The starting design is an antibody Fv, a VH paired with a VL, that has no confidently modelled position on its target, the purine-binding chemotaxis protein CheW from Calditrichota. All structures and binding effects here come from computation, not from experiment.

Target sequence: MKRNEQEWMELTIFQVADVSCAMDILNIKEIIKHLEITRVHNAPPYIRGVASLRGEIITVVDVREKFGFDPIPLNEDMRIIVTSYRGENTGLLVDRVLDVHMVDVDAMEPLASNINGINRDFFSGIYKMESGLAAVLNTEALLQGDSKLNEHVR

Starting design: VH: QVQLLESGGGLVQPGRSLRLSCAASGFTLNSLASHWVRQPPGKGLEWVSGSRIIGDSTVYADSVKGRFTISRDSAKNSLHLQMNSLRVEDTALYYCAKDDNGDDPYNVHRRGLAIWGQGTMVTVSS VL: AIRMTQSPSSLSASVGDRVTITCRASQSIRFFLNWYQQKPGKAPNLLIYAADSLQSGVPSRFSGSGSGTDFTLTISSLQPEDFATYYCQQDFNALLTFGGGTKVEIK

The two are predicted to dock like this:
Amino acid sequence: MKRNEQEWMELTIFQVADVSCAMDILNIKEIIKHLEITRVHNAPPYIRGVASLRGEIITVVDVREKFGFDPIPLNEDMRIIVTSYRGENTGLLVDRVLDVHMVDVDAMEPLASNINGINRDFFSGIYKMESGLAAVLNTEALLQGDSKLNEHVR
Amino acid sequence: QVQLLESGGGLVQPGRSLRLSCAASGFTLNSLASHWVRQPPGKGLEWVSGSRIIGDSTVYADSVKGRFTISRDSAKNSLHLQMNSLRVEDTALYYCAKDDNGDDPYNVHRRGLAIWGQGTMVTVSS
Amino acid sequence: AIRMTQSPSSLSASVGDRVTITCRASQSIRFFLNWYQQKPGKAPNLLIYAADSLQSGVPSRFSGSGSGTDFTLTISSLQPEDFATYYCQQDFNALLTFGGGTKVEIK
Repeated sequence: MKRNEQEWMELTIFQVADVSCAMDILNIKEIIKHLEITRVHNAPPYIRGVASLRGEIITVVDVREKFGFDPIPLNEDMRIIVTSYRGENTGLLVDRVLDVHMVDVDAMEPLASNINGINRDFFSGIYKMESGLAAVLNTEALLQGDSKLNEHVR
Repeated sequence: QVQLLESGGGLVQPGRSLRLSCAASGFTLNSLASHWVRQPPGKGLEWVSGSRIIGDSTVYADSVKGRFTISRDSAKNSLHLQMNSLRVEDTALYYCAKDDNGDDPYNVHRRGLAIWGQGTMVTVSS
Repeated sequence: AIRMTQSPSSLSASVGDRVTITCRASQSIRFFLNWYQQKPGKAPNLLIYAADSLQSGVPSRFSGSGSGTDFTLTISSLQPEDFATYYCQQDFNALLTFGGGTKVEIK
């Protein structure tokens, strides 16, 4: 029995519009507070743009757009969650980051249906908090197709 | 202005105890993982123990497990290492070190040990 | 515990040389690999975190690469102040481990 990976995980809790989301901390390289995003002409709507992270250009995905919400202007509460996908760093623009929870992996429940009209394939499960439900993000499913953009934007 | 300052080192006999302290100034210890790292004279770095506020967890290297206890005093903004049943092999310079939480106090993701104290020397000898 | 193996254990180089240091983990640690520089009598200094992210204030001649089990620290043009010992360290899990170190000496 693997005690340190099979029984517990750490989840970062964040908001996208009215949806409480969670992401395994092991999928996060860093969280960026200050956002200078340059718009990319002809990119899909869910690509907010690109940002320079210490000289590296990263694609910034607008998670609101991916979930089917209207985008909003950048504000001070927003964060970019930097993750690695197919060997490249990708930014996830979210409305705000709230907390980190240590959770029992066995306490996660599968999704049976879409959440608030959002494609359930974007999530790997749900976690019940005292304050409500958090939908655990499936980052691989969320980022499918972004490699095609990187080939054209480059 | 951000500092970690270790104290409590000294010369002790095998089997005795010491308590190390690490005082933080210019920031609060309560938002990040904090660690003890030791370096025997002329040798490399060896992690000893860590404490994380989130999840209230403590972890120990096998070489010290059961003998050392890491603890945190939020009122004094300090980290401590209680070292019992000391051995000659515990002789080392003991550093206090912590992760950098960047500009966001809630950013608890792993960004390396960016902040180090100067160390306090522990010598275990008869 | 995850074993970290650095190569070489020491090397001699001249100012201006390109220096490459490697670190291998006994299992995949994804990108959870940090690099430190330590000069005699000083505490370690963080250079690189998350495999390839340059710490604030560190010169751009330092770079990191790799993922999974194999990682590299590169100094593109060695400077006199870069003669030091370098350590890799994983933070994939809560049981942090350091590599054995690589001493970079003047030739």

Residues are numbered sequentially along each chain, not by an antibody scheme. Each trial makes one change to the incumbent, the best design so far.

## Trial 1: VH Tyr106Glu

Predicted affinity rises with Tyr106Glu in CDR-H3. The Fv now takes a defined pose, in which Glu106 forms a salt bridge with CheW Arg79. That charge pairing, unavailable to tyrosine, probably helps anchor the loop. This design becomes the incumbent.

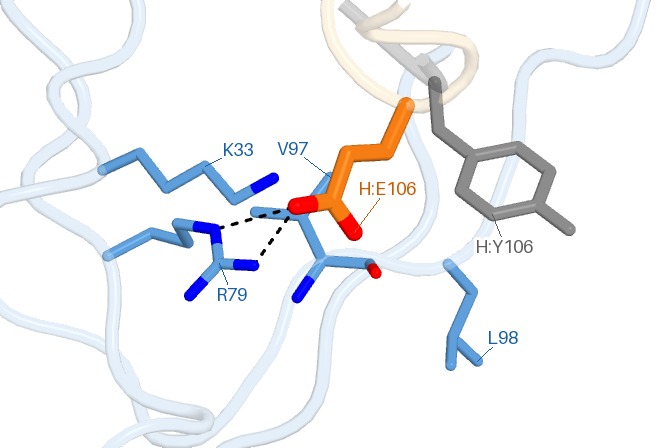
VH Tyr106Glu near CheW Lys33, Arg79 and Val97, with the old side chain gray, the new one orange and target residues blue. These views use one predicted model apiece and draw its polar contacts as dashes; some don't hold up in repeat predictions, and the text doesn't count them.

## Trial 2: VH His109Arg

His109Arg, also in CDR-H3, makes computed binding go down sharply. Histidine lies against CheW Lys29 and Glu30, whereas the arginine variant has no reliable pose. A longer, positively charged side chain may fit poorly beside the lysine. His109 stays.

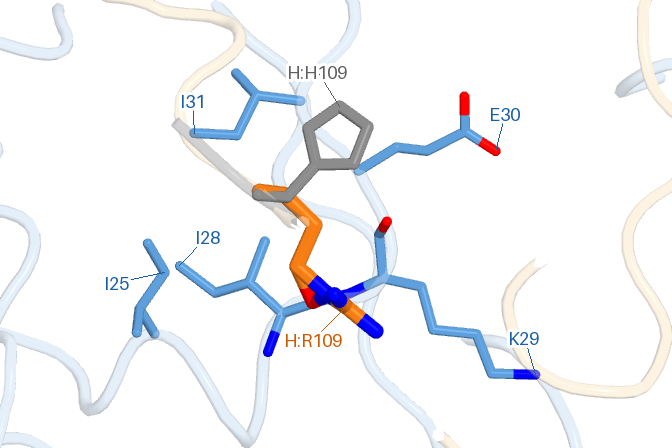
VH His109Arg beside CheW Ile28, Lys29, Glu30 and Ile31.

## Trial 3: VL Tyr49Asn

The framework change Tyr49Asn is predicted to be strongly deleterious. Tyrosine only grazes CheW Glu30 and Arg54, yet the pose becomes uncertain without it. Such light contacts hardly explain the loss, though the ring may also support neighbouring loops. Tyr49 is kept.

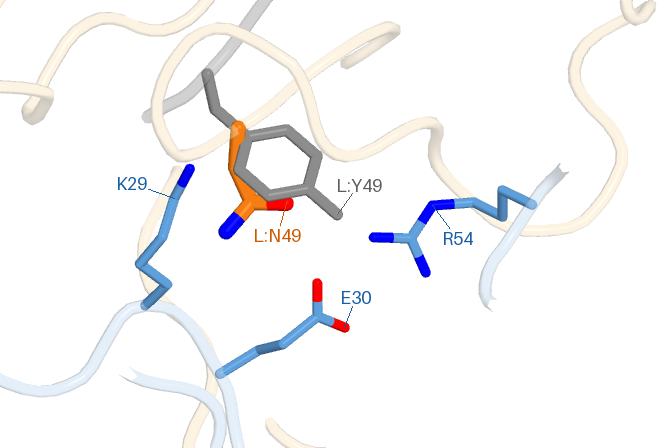
VL Tyr49Asn near CheW Lys29, Glu30 and Arg54.

## Trial 4: VL Phe32Tyr

In CDR-L1, Phe32Tyr underperforms in silico by a wide margin. Phenylalanine rests on CheW Leu26, and adding a hydroxyl leaves the Fv without a settled position. A polar group seems unwelcome at this hydrophobic contact, and the incumbent stands.

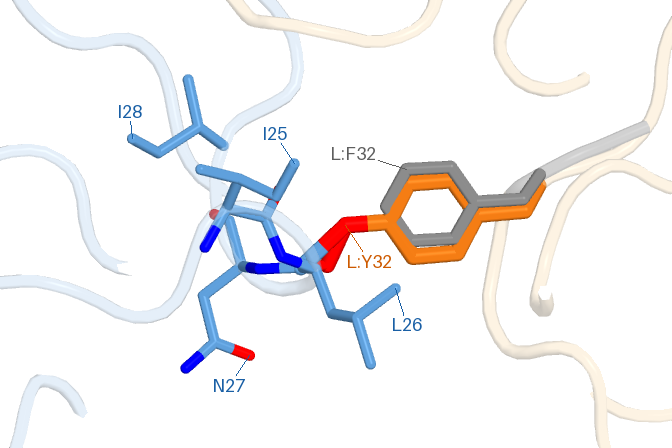
VL Phe32Tyr beside CheW Ile25, Leu26 and Ile28.

## Trial 5: VH Asn107Tyr

Asn107Tyr in CDR-H3 is predicted to be neutral. Asparagine just brushes CheW Ile31, while tyrosine packs against Ile31, Lys33, Arg79 and Val97 and hydrogen-bonds to Arg79. VH Ile54 also gains contact with CheW Met102. A richer set of contacts need not raise predicted affinity, and the change is not adopted.

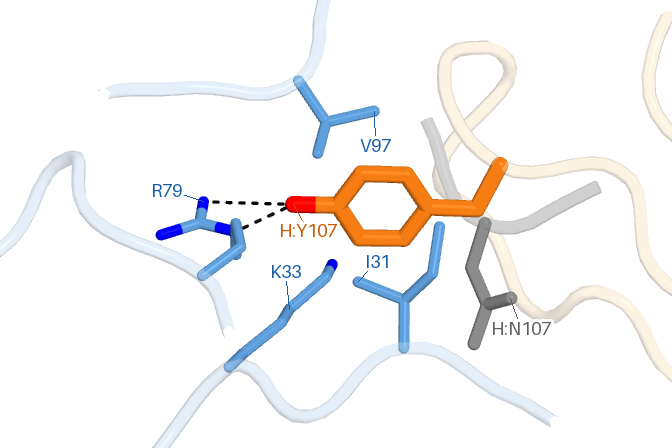
VH Asn107Tyr among CheW Ile31, Lys33, Arg79 and Val97.

## Trial 6: VL Ser53Leu

Predicted affinity increases greatly with Ser53Leu in CDR-L2. Serine's hydrogen bond to CheW Arg54 gives way to leucine packing against CheW Lys29 and the target's own Leu53. Lysine has a long hydrocarbon stem, so both offer nonpolar surface.

VH gains contacts too: Ile54 with CheW Met102, Pro105 with CheW Asp99, and a salt bridge from Arg111 to CheW Glu30. Covering this patch plausibly seats the whole Fv better. The new incumbent carries VH Glu106 and VL Leu53.

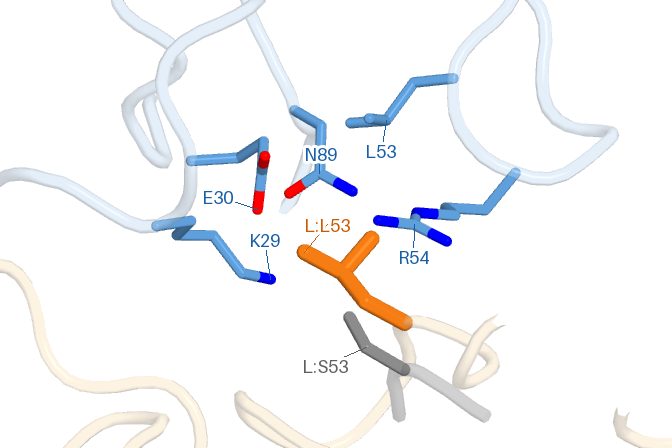
VL Ser53Leu near CheW Lys29, Leu53 and Arg54.

## Trial 7: VH Asn107Val

Computed binding holds about level with Asn107Val. Asparagine, now skimming CheW Lys33, is replaced by a valine that packs against CheW Ile31 and Val97. The loop's contacts shift: VH Asp104 moves its salt bridge from CheW Lys33 to Arg79, VH Glu106 loses its bridge to Lys33, and VH His109 gains a hydrogen bond to CheW Glu30. Gains and losses may cancel, and Asn107 remains.

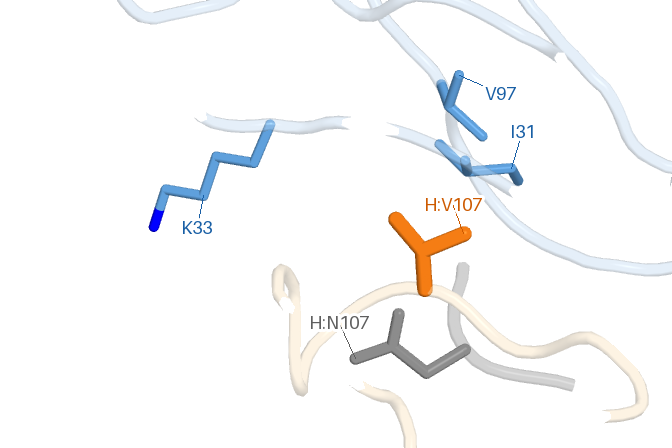
VH Asn107Val beside CheW Ile31, Lys33 and Val97.

## Trial 8: VL Ala50Pro

With Ala50Pro in CDR-L2, predicted affinity falls. Both residues pack against CheW Lys29, but only alanine makes a backbone hydrogen bond to it. Proline lacks an amide hydrogen and constrains the backbone, either of which could account for this. VL Tyr49 also loses its hydrogen bond to CheW Glu30, and new backbone bonds to CheW Arg54 apparently fail to compensate. Ala50 is retained.

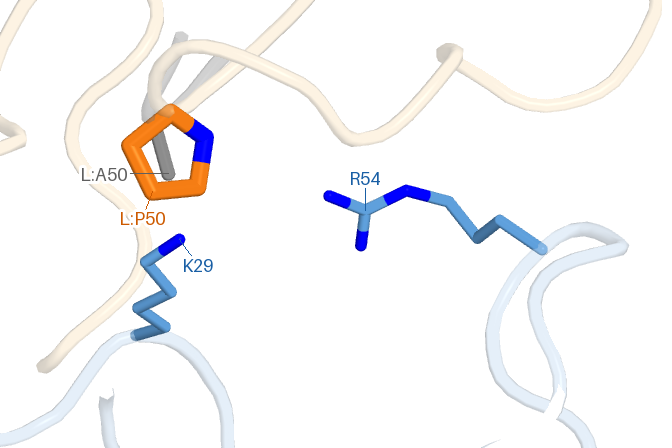
VL Ala50Pro near CheW Lys29 and Arg54.

## Trial 9: VH Ile54His

Ile54His in CDR-H2 leaves predicted affinity essentially unchanged. Isoleucine sits on CheW Val100 and Met102, while histidine finds no lasting partner. Either that packing contributes little, or new contacts make up for it: VH Glu106 against CheW Arg79, and VH Val108 against CheW Ile25. The incumbent is unchanged.

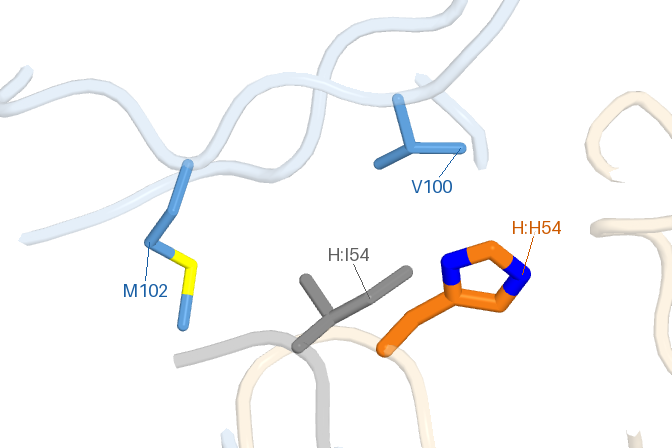
VH Ile54His near CheW Val100 and Met102.

## Trial 10: VL Tyr49Lys

Computed binding drops steeply with Tyr49Lys. In the present incumbent, tyrosine hydrogen-bonds to CheW Glu30 and Arg54, but with lysine no dependable pose emerges. Since asparagine fares similarly, the position appears to need tyrosine's rigid ring, its hydroxyl or both. Tyr49 stays.

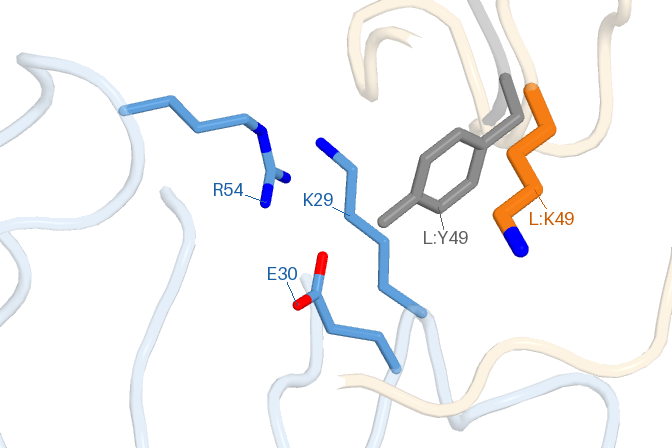
VL Tyr49Lys beside CheW Lys29, Glu30 and Arg54.

## Trial 11: VL Phe31Tyr

Phe31Tyr in CDR-L1 is predicted to be deleterious. Phenylalanine packs against CheW Asn27, Ile28, Lys29 and Ser84. Tyrosine keeps the last two contacts and hydrogen-bonds to the backbone of CheW Leu26, while VH Pro105 loses touch with CheW Asp99. The new bond seems a poor trade for the lost packing, and Phe31 remains.

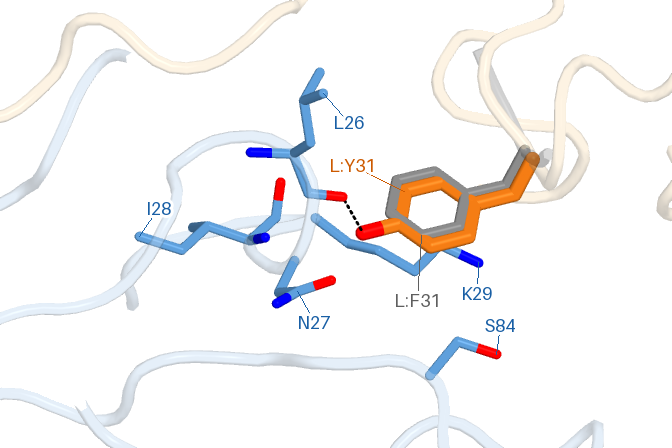
VL Phe31Tyr among CheW Leu26, Asn27, Ile28, Lys29 and Ser84.

## Trial 12: VH Ile54Met

Ile54Met performs on a par with the incumbent in silico. Methionine keeps the contact with CheW Val100 and swaps Met102 for Glu10. Elsewhere, VH Val108 reaches CheW Ile25 and VH Glu106 loses its salt bridge to CheW Lys33. Together with the histidine result, this suggests a permissive position. Ile54 is kept.

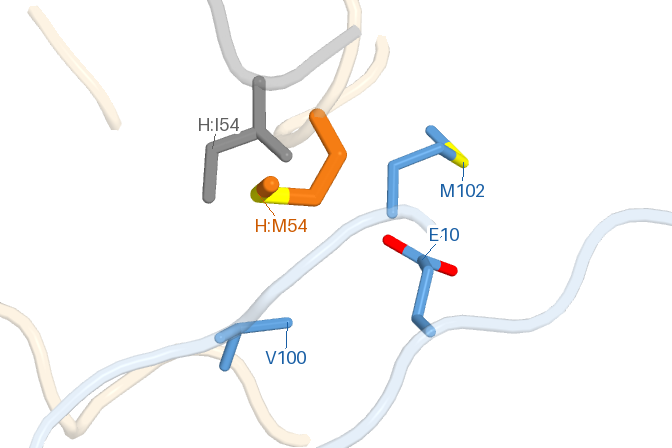
VH Ile54Met near CheW Glu10, Val100 and Met102.

## Trial 13: VL Phe32Glu

Predicted affinity decreases heavily with Phe32Glu. Glutamate still lies against CheW Leu26, but placing a charge on a hydrocarbon surface probably costs it favorable contact with water. CDR-H3 is affected too: VH Asp104 and Glu106 both lose salt bridges to CheW Lys33, although Asp104 gains one to CheW Arg79. The change is discarded.

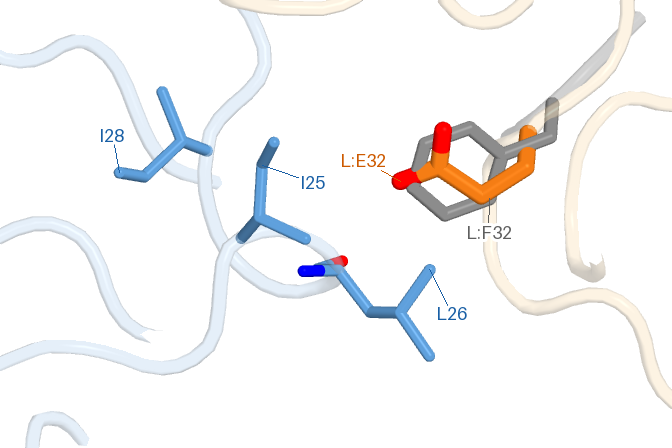
VL Phe32Glu beside CheW Ile25, Leu26 and Ile28.

## Trial 14: VL Phe32Leu

Phe32Leu outperforms the incumbent in silico. Leucine packs against CheW Leu26 just as phenylalanine does, so the contacts alone do not explain the gain. Read alongside tyrosine and glutamate, the result suggests that this position suits a purely nonpolar side chain, with the smaller leucine perhaps fitting more comfortably. VL Leu32 joins VH Glu106 and VL Leu53 in the incumbent.

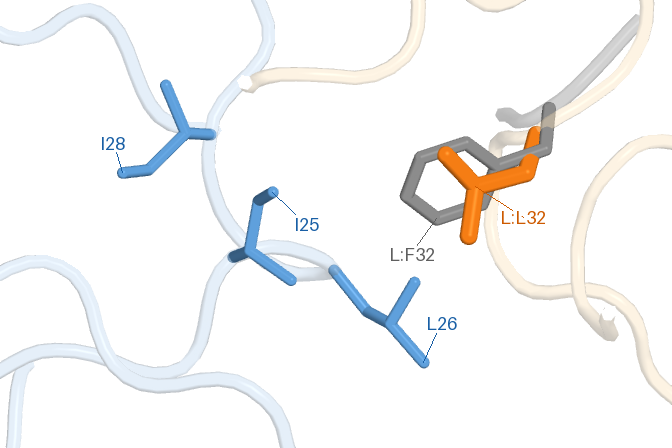
VL Phe32Leu beside CheW Ile25, Leu26 and Ile28.

## Trial 15: VL Phe92Tyr

In CDR-L3, Phe92Tyr makes little difference to computed binding. Either ring rests on CheW Leu26. The hydroxyl is tolerated here, unlike at VL position 32, possibly because it can face solvent. Phe92 stays.

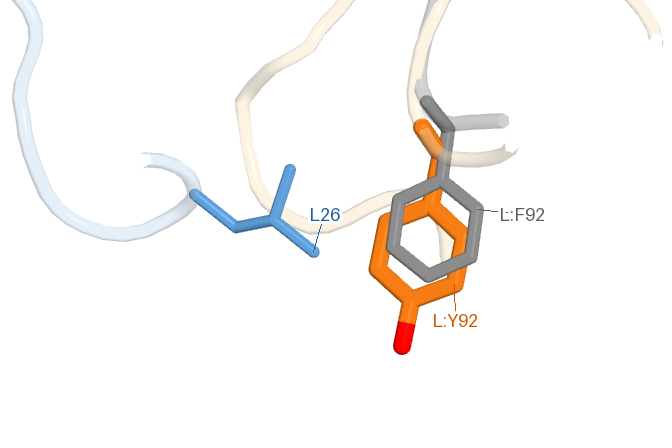
VL Phe92Tyr next to CheW Leu26.

## Trial 16: VL Leu54Asn

Leu54Asn in CDR-L2 is predicted to be neutral. Both residues make only glancing contact with CheW Arg54, so there is probably little to gain or lose. The incumbent keeps Leu54.

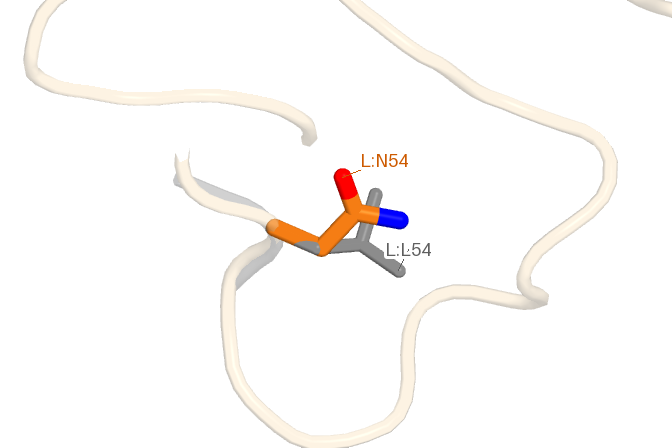
VL Leu54Asn, with no target residue close enough to be drawn.

## The resulting design

The best design overall comes from trial 14 and combines VH Tyr106Glu, VL Ser53Leu and VL Phe32Leu. Its predicted affinity is far above that of the starting Fv, and its interface is modelled with confidence.

Final design: VH: QVQLLESGGGLVQPGRSLRLSCAASGFTLNSLASHWVRQPPGKGLEWVSGSRIIGDSTVYADSVKGRFTISRDSAKNSLHLQMNSLRVEDTALYYCAKDDNGDDPENVHRRGLAIWGQGTMVTVSS VL: AIRMTQSPSSLSASVGDRVTITCRASQSIRFLLNWYQQKPGKAPNLLIYAADLLQSGVPSRFSGSGSGTDFTLTISSLQPEDFATYYCQQDFNALLTFGGGTKVEIK

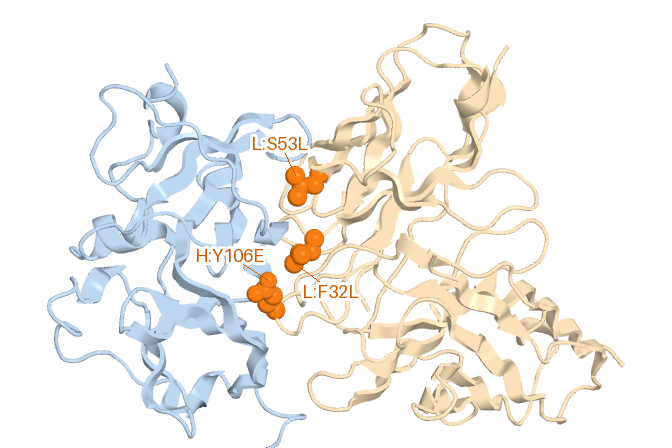
The whole final complex, with CheW pale blue, the Fv pale orange and the side chains that differ from the start as orange spheres.

## What CheW wants from a binder

The predictions favor nonpolar VL side chains around the CheW stretch from Leu26 to Lys29. VL Leu32 covers CheW Leu26, VL Phe31 spans CheW Asn27 to Lys29, and VL Leu53 meets CheW Lys29 and Leu53. Nearby, they favor keeping VL Ala50 for its backbone hydrogen bond and VL Tyr49 for its contacts with CheW Glu30 and Arg54.

In CDR-H3, they favor glutamate at 106, paired with CheW Lys33 and Arg79, and histidine at 109, against CheW Ile28, Glu30 and Ile31. Further modelled salt bridges, whose residues were never varied, link VH Asp104 to CheW Lys33, VH Arg52 and Arg110 to Glu10, VH Arg111 to Glu30, VL Arg30 to Asp24, and VL Asp52 to Lys29.

The predictions argue against tyrosine at VL 31 or 32, glutamate at VL 32, proline at VL 50, asparagine or lysine at VL 49, and arginine at VH 109. VH 54 and 107 and VL 54 and 92 tolerate the changes tried, but none of those clearly improves computed binding.